Engineer: The target is a DUF3298 domain-containing protein from Anaerotignum sp.

Target sequence: DKDIQVYVDYDVKSETNDQVSFVLKAYNNMVSADYIYECFNVDLKDNSEITLEELLGPDYIDIVNESIKKQIAADDSGLYFDEDMGGFTTITPETKFYINEAGNPVIVF

Starting minibinder: KETLKELANKLLESYGIDPSDLSKESKEAVLAIGIIIELMRLYPDIFVRFLRRHKRRKIRFTVRRLDDDDDDDLKLRIEAEDDDGETLTFYIK

All structures and binding effects here are computed, with nothing measured.

The first trial is His54Asp/Arg60Leu. The binder's loop His54 grazes target Tyr10; strand Arg60 hydrogen-bonds to target Gln5 and rests against Tyr7. Does this improve or worsen predicted binding?

Analyst: Neither; it is predicted to be neutral, so the start remains the working design. Leu60 still touches both partners, suggesting that the hydrogen bond is dispensable.

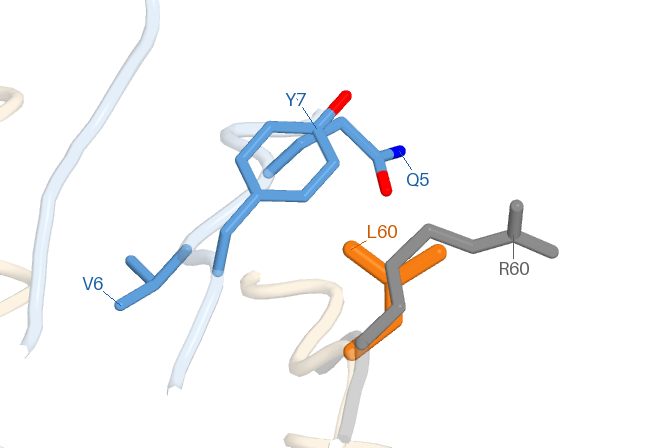
Arg60Leu, old side chain gray and new orange, with target Gln5, Val6 and Tyr7 in blue. Throughout, dashed lines are the polar contacts of just the one model drawn; the text goes by what most predictions agree on, which may be fewer bonds.

Engineer: Helical Pro44 contacts target Val42 and Asn47, while Arg57 pairs backbones with target Tyr10. Is Pro44Ser/Arg57Ile worth it?

Analyst: Probably not; predicted binding falls sharply. No reliable pose emerges, so contacts cannot explain why.

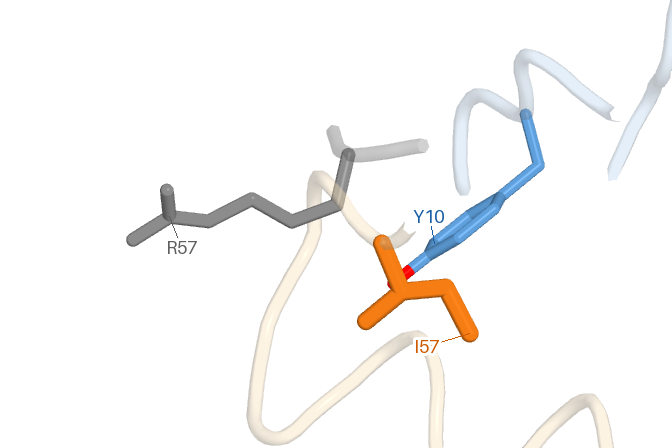
Arg57Ile overlaid on the earlier pose, beside target Tyr10.

Engineer: Arg41Glu/Pro44Phe/Arg57Lys/Thr62Ile revisits both positions. Helical Arg41 also salt-bridges target Glu38 and Glu49, and strand Thr62 meets target Asp3 and Gln5. How would you categorise it?

Analyst: Strongly affinity-reducing in the prediction, with no trustworthy placement. Glu41 might repel the target's glutamates, but its effect is not isolated.

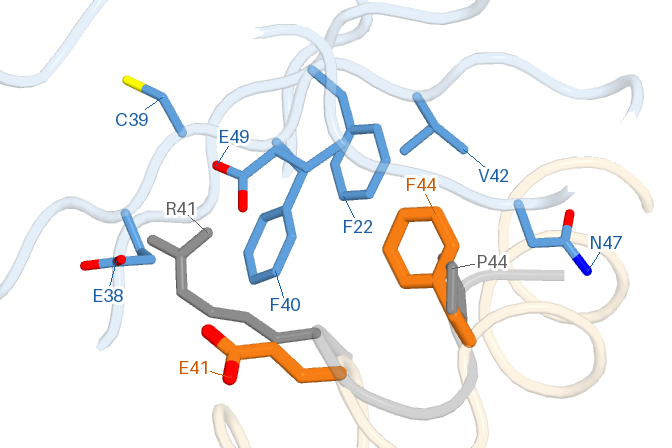
Pro44Phe/Arg41Glu near target Glu38, Val42, Asn47 and Glu49.

Engineer: Characterise Ile37His/Arg57Tyr. Helical Ile37 lies against target Ala26, Ile36 and Glu38, and Arg57 against target Tyr10.

Analyst: Very unfavourable: predicted binding suffers and the pose becomes uncertain. Polar histidine may suit that partly hydrophobic patch poorly, though Tyr57 could also be responsible.

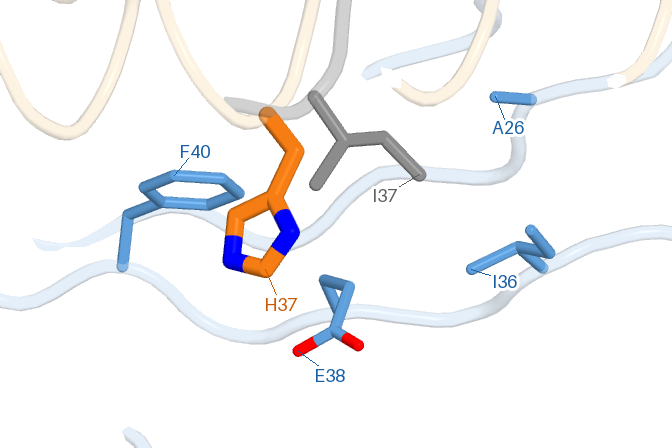
Ile37His overlaid on the earlier pose, with target Ala26, Ile36, Glu38 and Phe40.

Engineer: Binder Glu25 touches target Met30, Ser26 grazes Val31, Lys55 pairs backbones with Val12, and Arg64 salt-bridges Asp3. Is weaker binding predicted for Glu25Ile/Ser26Lys/Lys55Gln/Arg64Ala?

Analyst: Yes, much weaker binding is predicted, without a dependable pose. Alanine cannot keep the salt bridge, which may contribute.

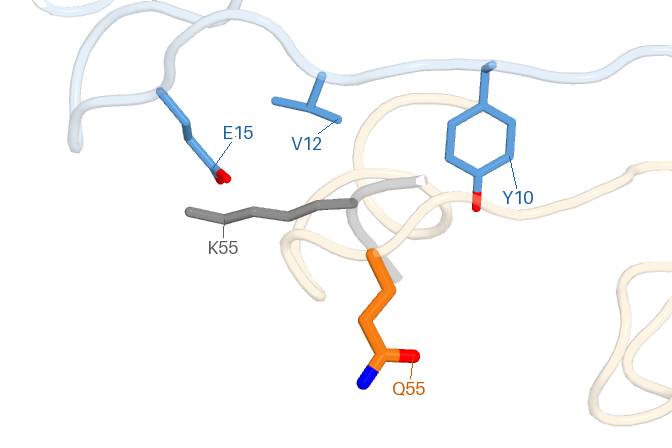
Lys55Gln with target Tyr10, Val12 and Glu15.

Engineer: The binder's helical Ile36 touches target Val6, and strand Lys58 salt-bridges target Asp9. Does Ile36Pro/Lys58Asn improve or worsen computed binding?

Analyst: It worsens predicted binding. Pro36 still reaches Val6, but Asn58 loses the salt bridge. That loss, or proline straining the helix, could be responsible.

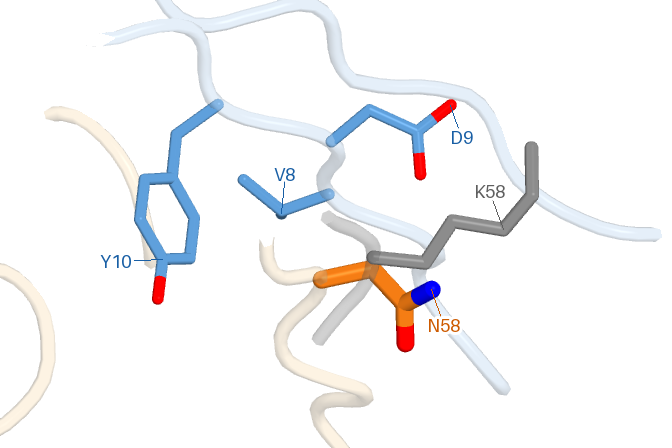
Lys58Asn with target Val8, Asp9 and Tyr10.

Engineer: In the binder's loop, Leu51 meets target Tyr10 and Phe22, and Arg56 meets Asp11. Arg57 and Arg60 follow, facing target Tyr10 and Gln5. Is Leu51Ile/Arg56Gly/Arg57Gly/Arg60Leu worth it?

Analyst: Probably, yes. A gain is predicted, making this the working design. Ile51 and Leu60 keep their partners, Gly56 largely lets go, and Gly57 retains the backbone bond. Binder Val48 now reaches target Val42. Glycine's flexibility may help the loop settle, but no single mutation can be credited.

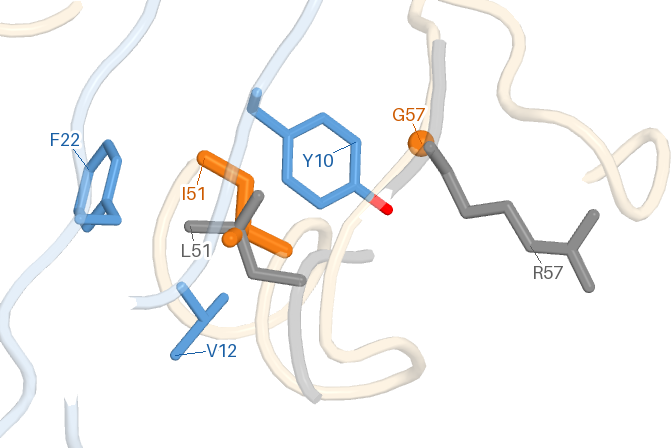
Leu51Ile/Arg57Gly with target Tyr10, Val12 and Phe22.

Engineer: On the binder's second helix, Ala32 touches target Ile4 and Ile37 touches Glu38. Categorise Ala32Asn/Ile37Met.

Analyst: Affinity-reducing, as modelled. Asn32 stays on Ile4 and Met37 adds target Leu24, Ala26 and Phe40, while binder Val48 loses Val42. A polar amide against isoleucine, or immobilising a flexible methionine, may cost more than the extra packing returns.

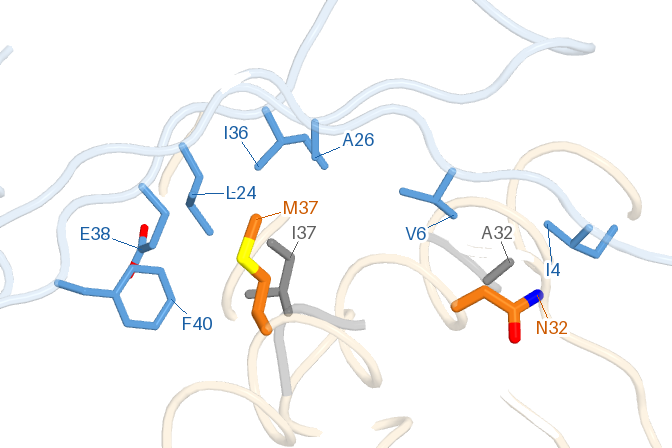
Ile37Met/Ala32Asn with target Ile4, Leu24, Ala26, Glu38 and Phe40.

Engineer: Strand residues Ile59 and Val63 pair backbones with target Val8 and Ile4, and Ile59 also touches Tyr10. Characterise Ile59Trp/Val63Met.

Analyst: Unfavourable: computed binding suffers. Both backbone bonds survive and Trp59 lies against Val8 and Tyr10, so the contacts leave the decline unexplained.

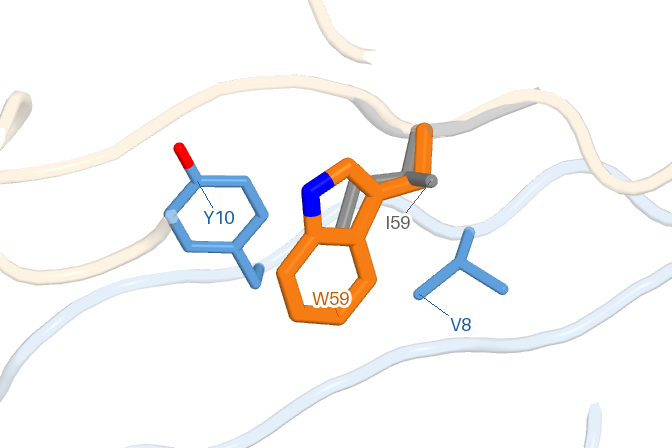
Ile59Trp with target Val8 and Tyr10.

Engineer: Binder Pro44 sits against target Val42 and Asn47, while His54 skims Tyr10 and Val12. Would one expect Pro44Arg/His54Asp to bind less well?

Analyst: No; better binding is expected, and this becomes the working design. Arg44 keeps both partners, adds target Ser48 and hydrogen-bonds to Asn47's backbone. Asp54 only brushes target Glu15. Arginine's reach seems the likelier cause, since His54Asp earlier belonged to a neutral pair, though neither is tested alone.

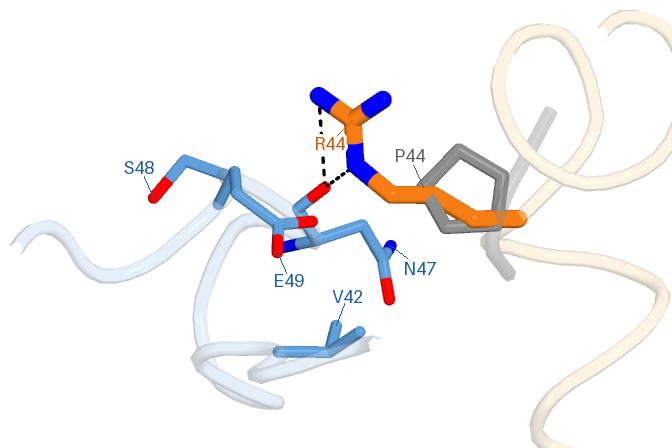
Pro44Arg with target Val42, Asn47, Ser48 and Glu49.

Engineer: Binder Ala32 meets target Ile4, Gly56 skims Asp11, and Ile59 and Phe61 rest on Tyr10 and Val8. Does Ala32Ile/Gly56Glu/Ile59Tyr/Phe61Leu improve or worsen modelled binding?

Analyst: It greatly worsens predicted binding, leaving no credible pose. Larger residues at 32 and 59 again accompany a decline, so crowding is possible.

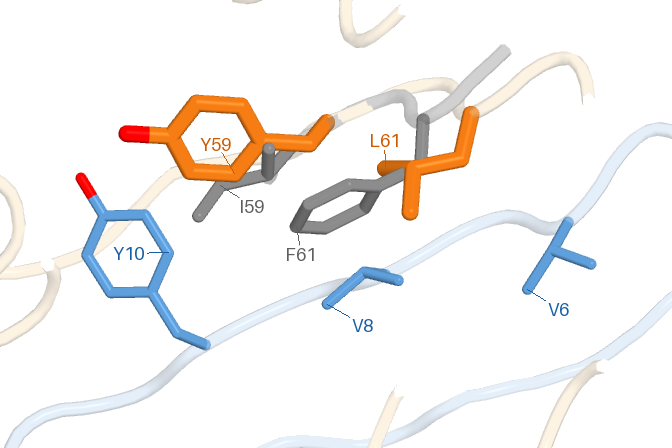
Phe61Leu/Ile59Tyr with target Val6, Val8 and Tyr10.

Engineer: Binder Ile36 contacts target Val6, while Glu81, on the binder's second strand, has no lasting target contact. Is Ile36Val/Glu81Thr worth it?

Analyst: Probably, yes; a gain is predicted, and both mutations join the working design. Val36 keeps Val6 and Thr81 stays unengaged. Binder Ile37 gains target Ala26, and Thr62 hydrogen-bonds to Gln5. Smaller valine may seat the helix better, although Thr81 could act indirectly.

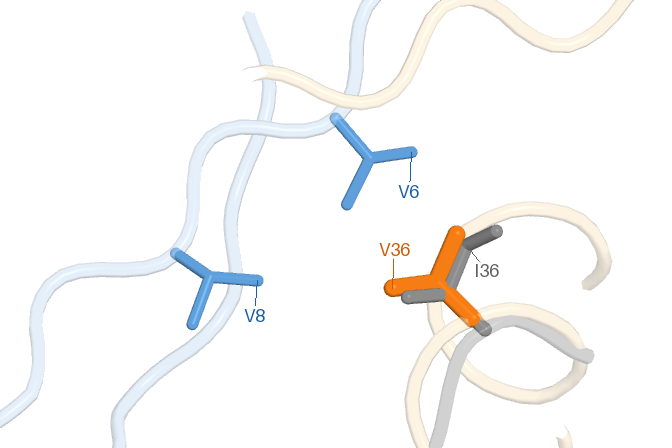
Ile36Val with target Val6 and Val8.

Engineer: Helical Arg49 makes no consistent target contact, and loop Lys55 now only grazes target Tyr10 and Val12. Categorise Arg49Asp/Lys55Pro.

Analyst: Predicted to be affinity-reducing. Asp49 remains free, and Pro55 pairs backbones with Val12. However, binder Tyr15 and Arg41 lose hydrogen bonds to the backbone of target Tyr37 and Cys39, perhaps outweighing that gain.

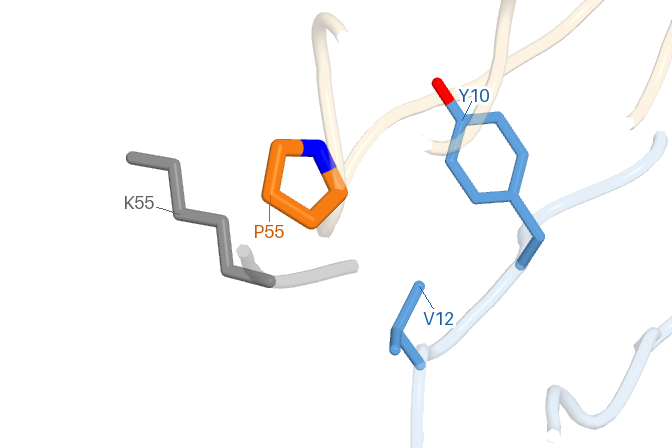
Lys55Pro with target Tyr10 and Val12.

Engineer: In the binder's helices, Gly34 has no stable target partner and Asp45 touches target Asn47. Characterise Gly34Leu/Asp45Ala.

Analyst: Unfavourable: modelled binding suffers. Leu34 reaches target Ile36 and Ala45 keeps Asn47, but those same Tyr15 and Arg41 bonds disappear, along with Thr62's. Leucine's bulk may displace the helix.

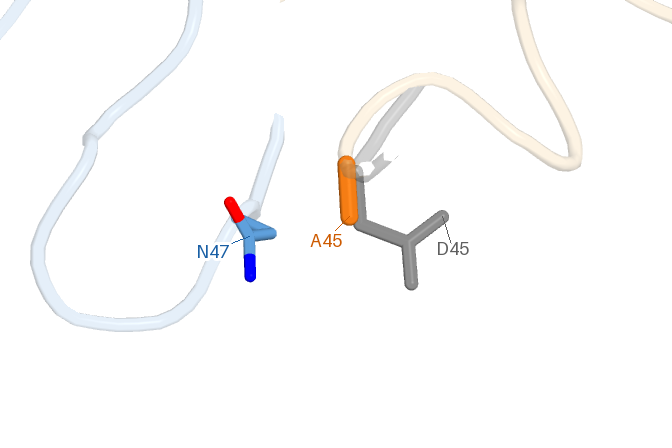
Asp45Ala with target Asn47.

Engineer: Helical Glu28 brushes target Ile4, while Arg41 engages target Glu38, Glu49, Phe40 and Cys39's backbone. Is weaker binding expected from Glu28Asp/Arg41Lys?

Analyst: No, comparable binding is predicted, and the working design stays. Asp28 remains peripheral, and Lys41 keeps only Glu38 and Phe40. Positive charge may suffice there, or new contacts, such as binder Tyr15 against target Lys96, may compensate.

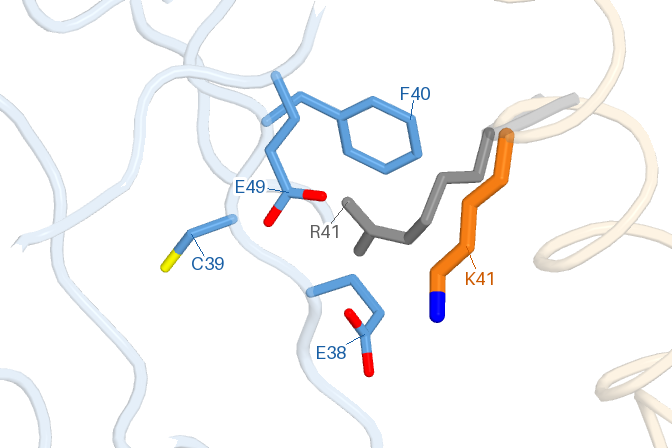
Arg41Lys with target Glu38, Cys39, Phe40 and Glu49.

Engineer: In the helices, Leu11 and Glu25 graze target Glu38 and Met30, Ile37 meets Ala26 and Glu38, and Asp45 meets Asn47. Does Leu11Ser/Glu25Met/Ile37Met/Asp45Pro improve or worsen computed binding?

Analyst: It worsens predicted binding. Ser11 disengages, Met25 lies against target Lys2 and Met30, Met37 adds Leu24, and Pro45 keeps Asn47. Binder Arg41 loses its Glu49 and Cys39 bonds, but the apparently neutral Lys41 variant lacks them too, so the cause is unclear.

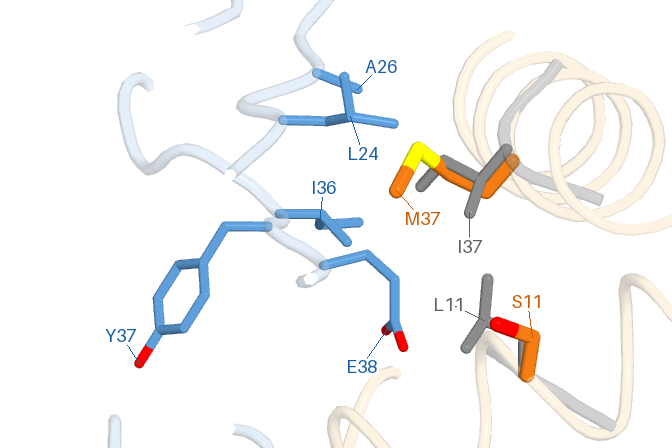
Ile37Met/Leu11Ser with target Leu24, Ala26, Ile36, Tyr37 and Glu38.

Engineer: Which design is best overall?

Analyst: The one carrying Ile36Val/Pro44Arg/Leu51Ile/His54Asp/Arg56Gly/Arg57Gly/Arg60Leu/Glu81Thr. It is predicted to bind far better than the start, with a confidently modelled interface.

Its sequence: KETLKELANKLLESYGIDPSDLSKESKEAVLAIGIVIELMRLYRDIFVRFIRRDKGGKILFTVRRLDDDDDDDLKLRIEATDDDGETLTFYIK

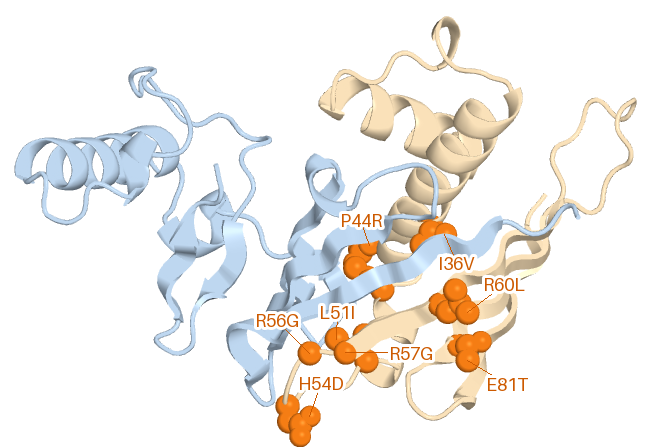
The final complex, target pale blue and binder pale orange, with changed side chains as orange spheres.

Engineer: What does this target want from a binder?

Analyst: The predictions favour a strand whose positions 57, 59, 61 and 63 pair backbones with target Tyr10, Val8, Val6 and Ile4, with glycines at its entrance. Positive side chains at binder positions 58, 64 and 41 complement target Asp9, Asp3 and Glu38. Binder Tyr15, Arg41 and Arg44 supply hydrogen bonds to the target's backbone.

They also favour a small Ala32 against target Ile4, Ile33 and Val36 against Val6, Ile37 against Ala26, Met40 against Leu24 and Phe40, and Ile51 and Ile59 against Tyr10.

They discourage an acid at binder position 41, proline at 36, losing the charges at 58 or 64, replacing Ile37 with histidine or methionine, and extra bulk at 32, 34 or 59. Each warning comes from combined mutations, so remains an inference.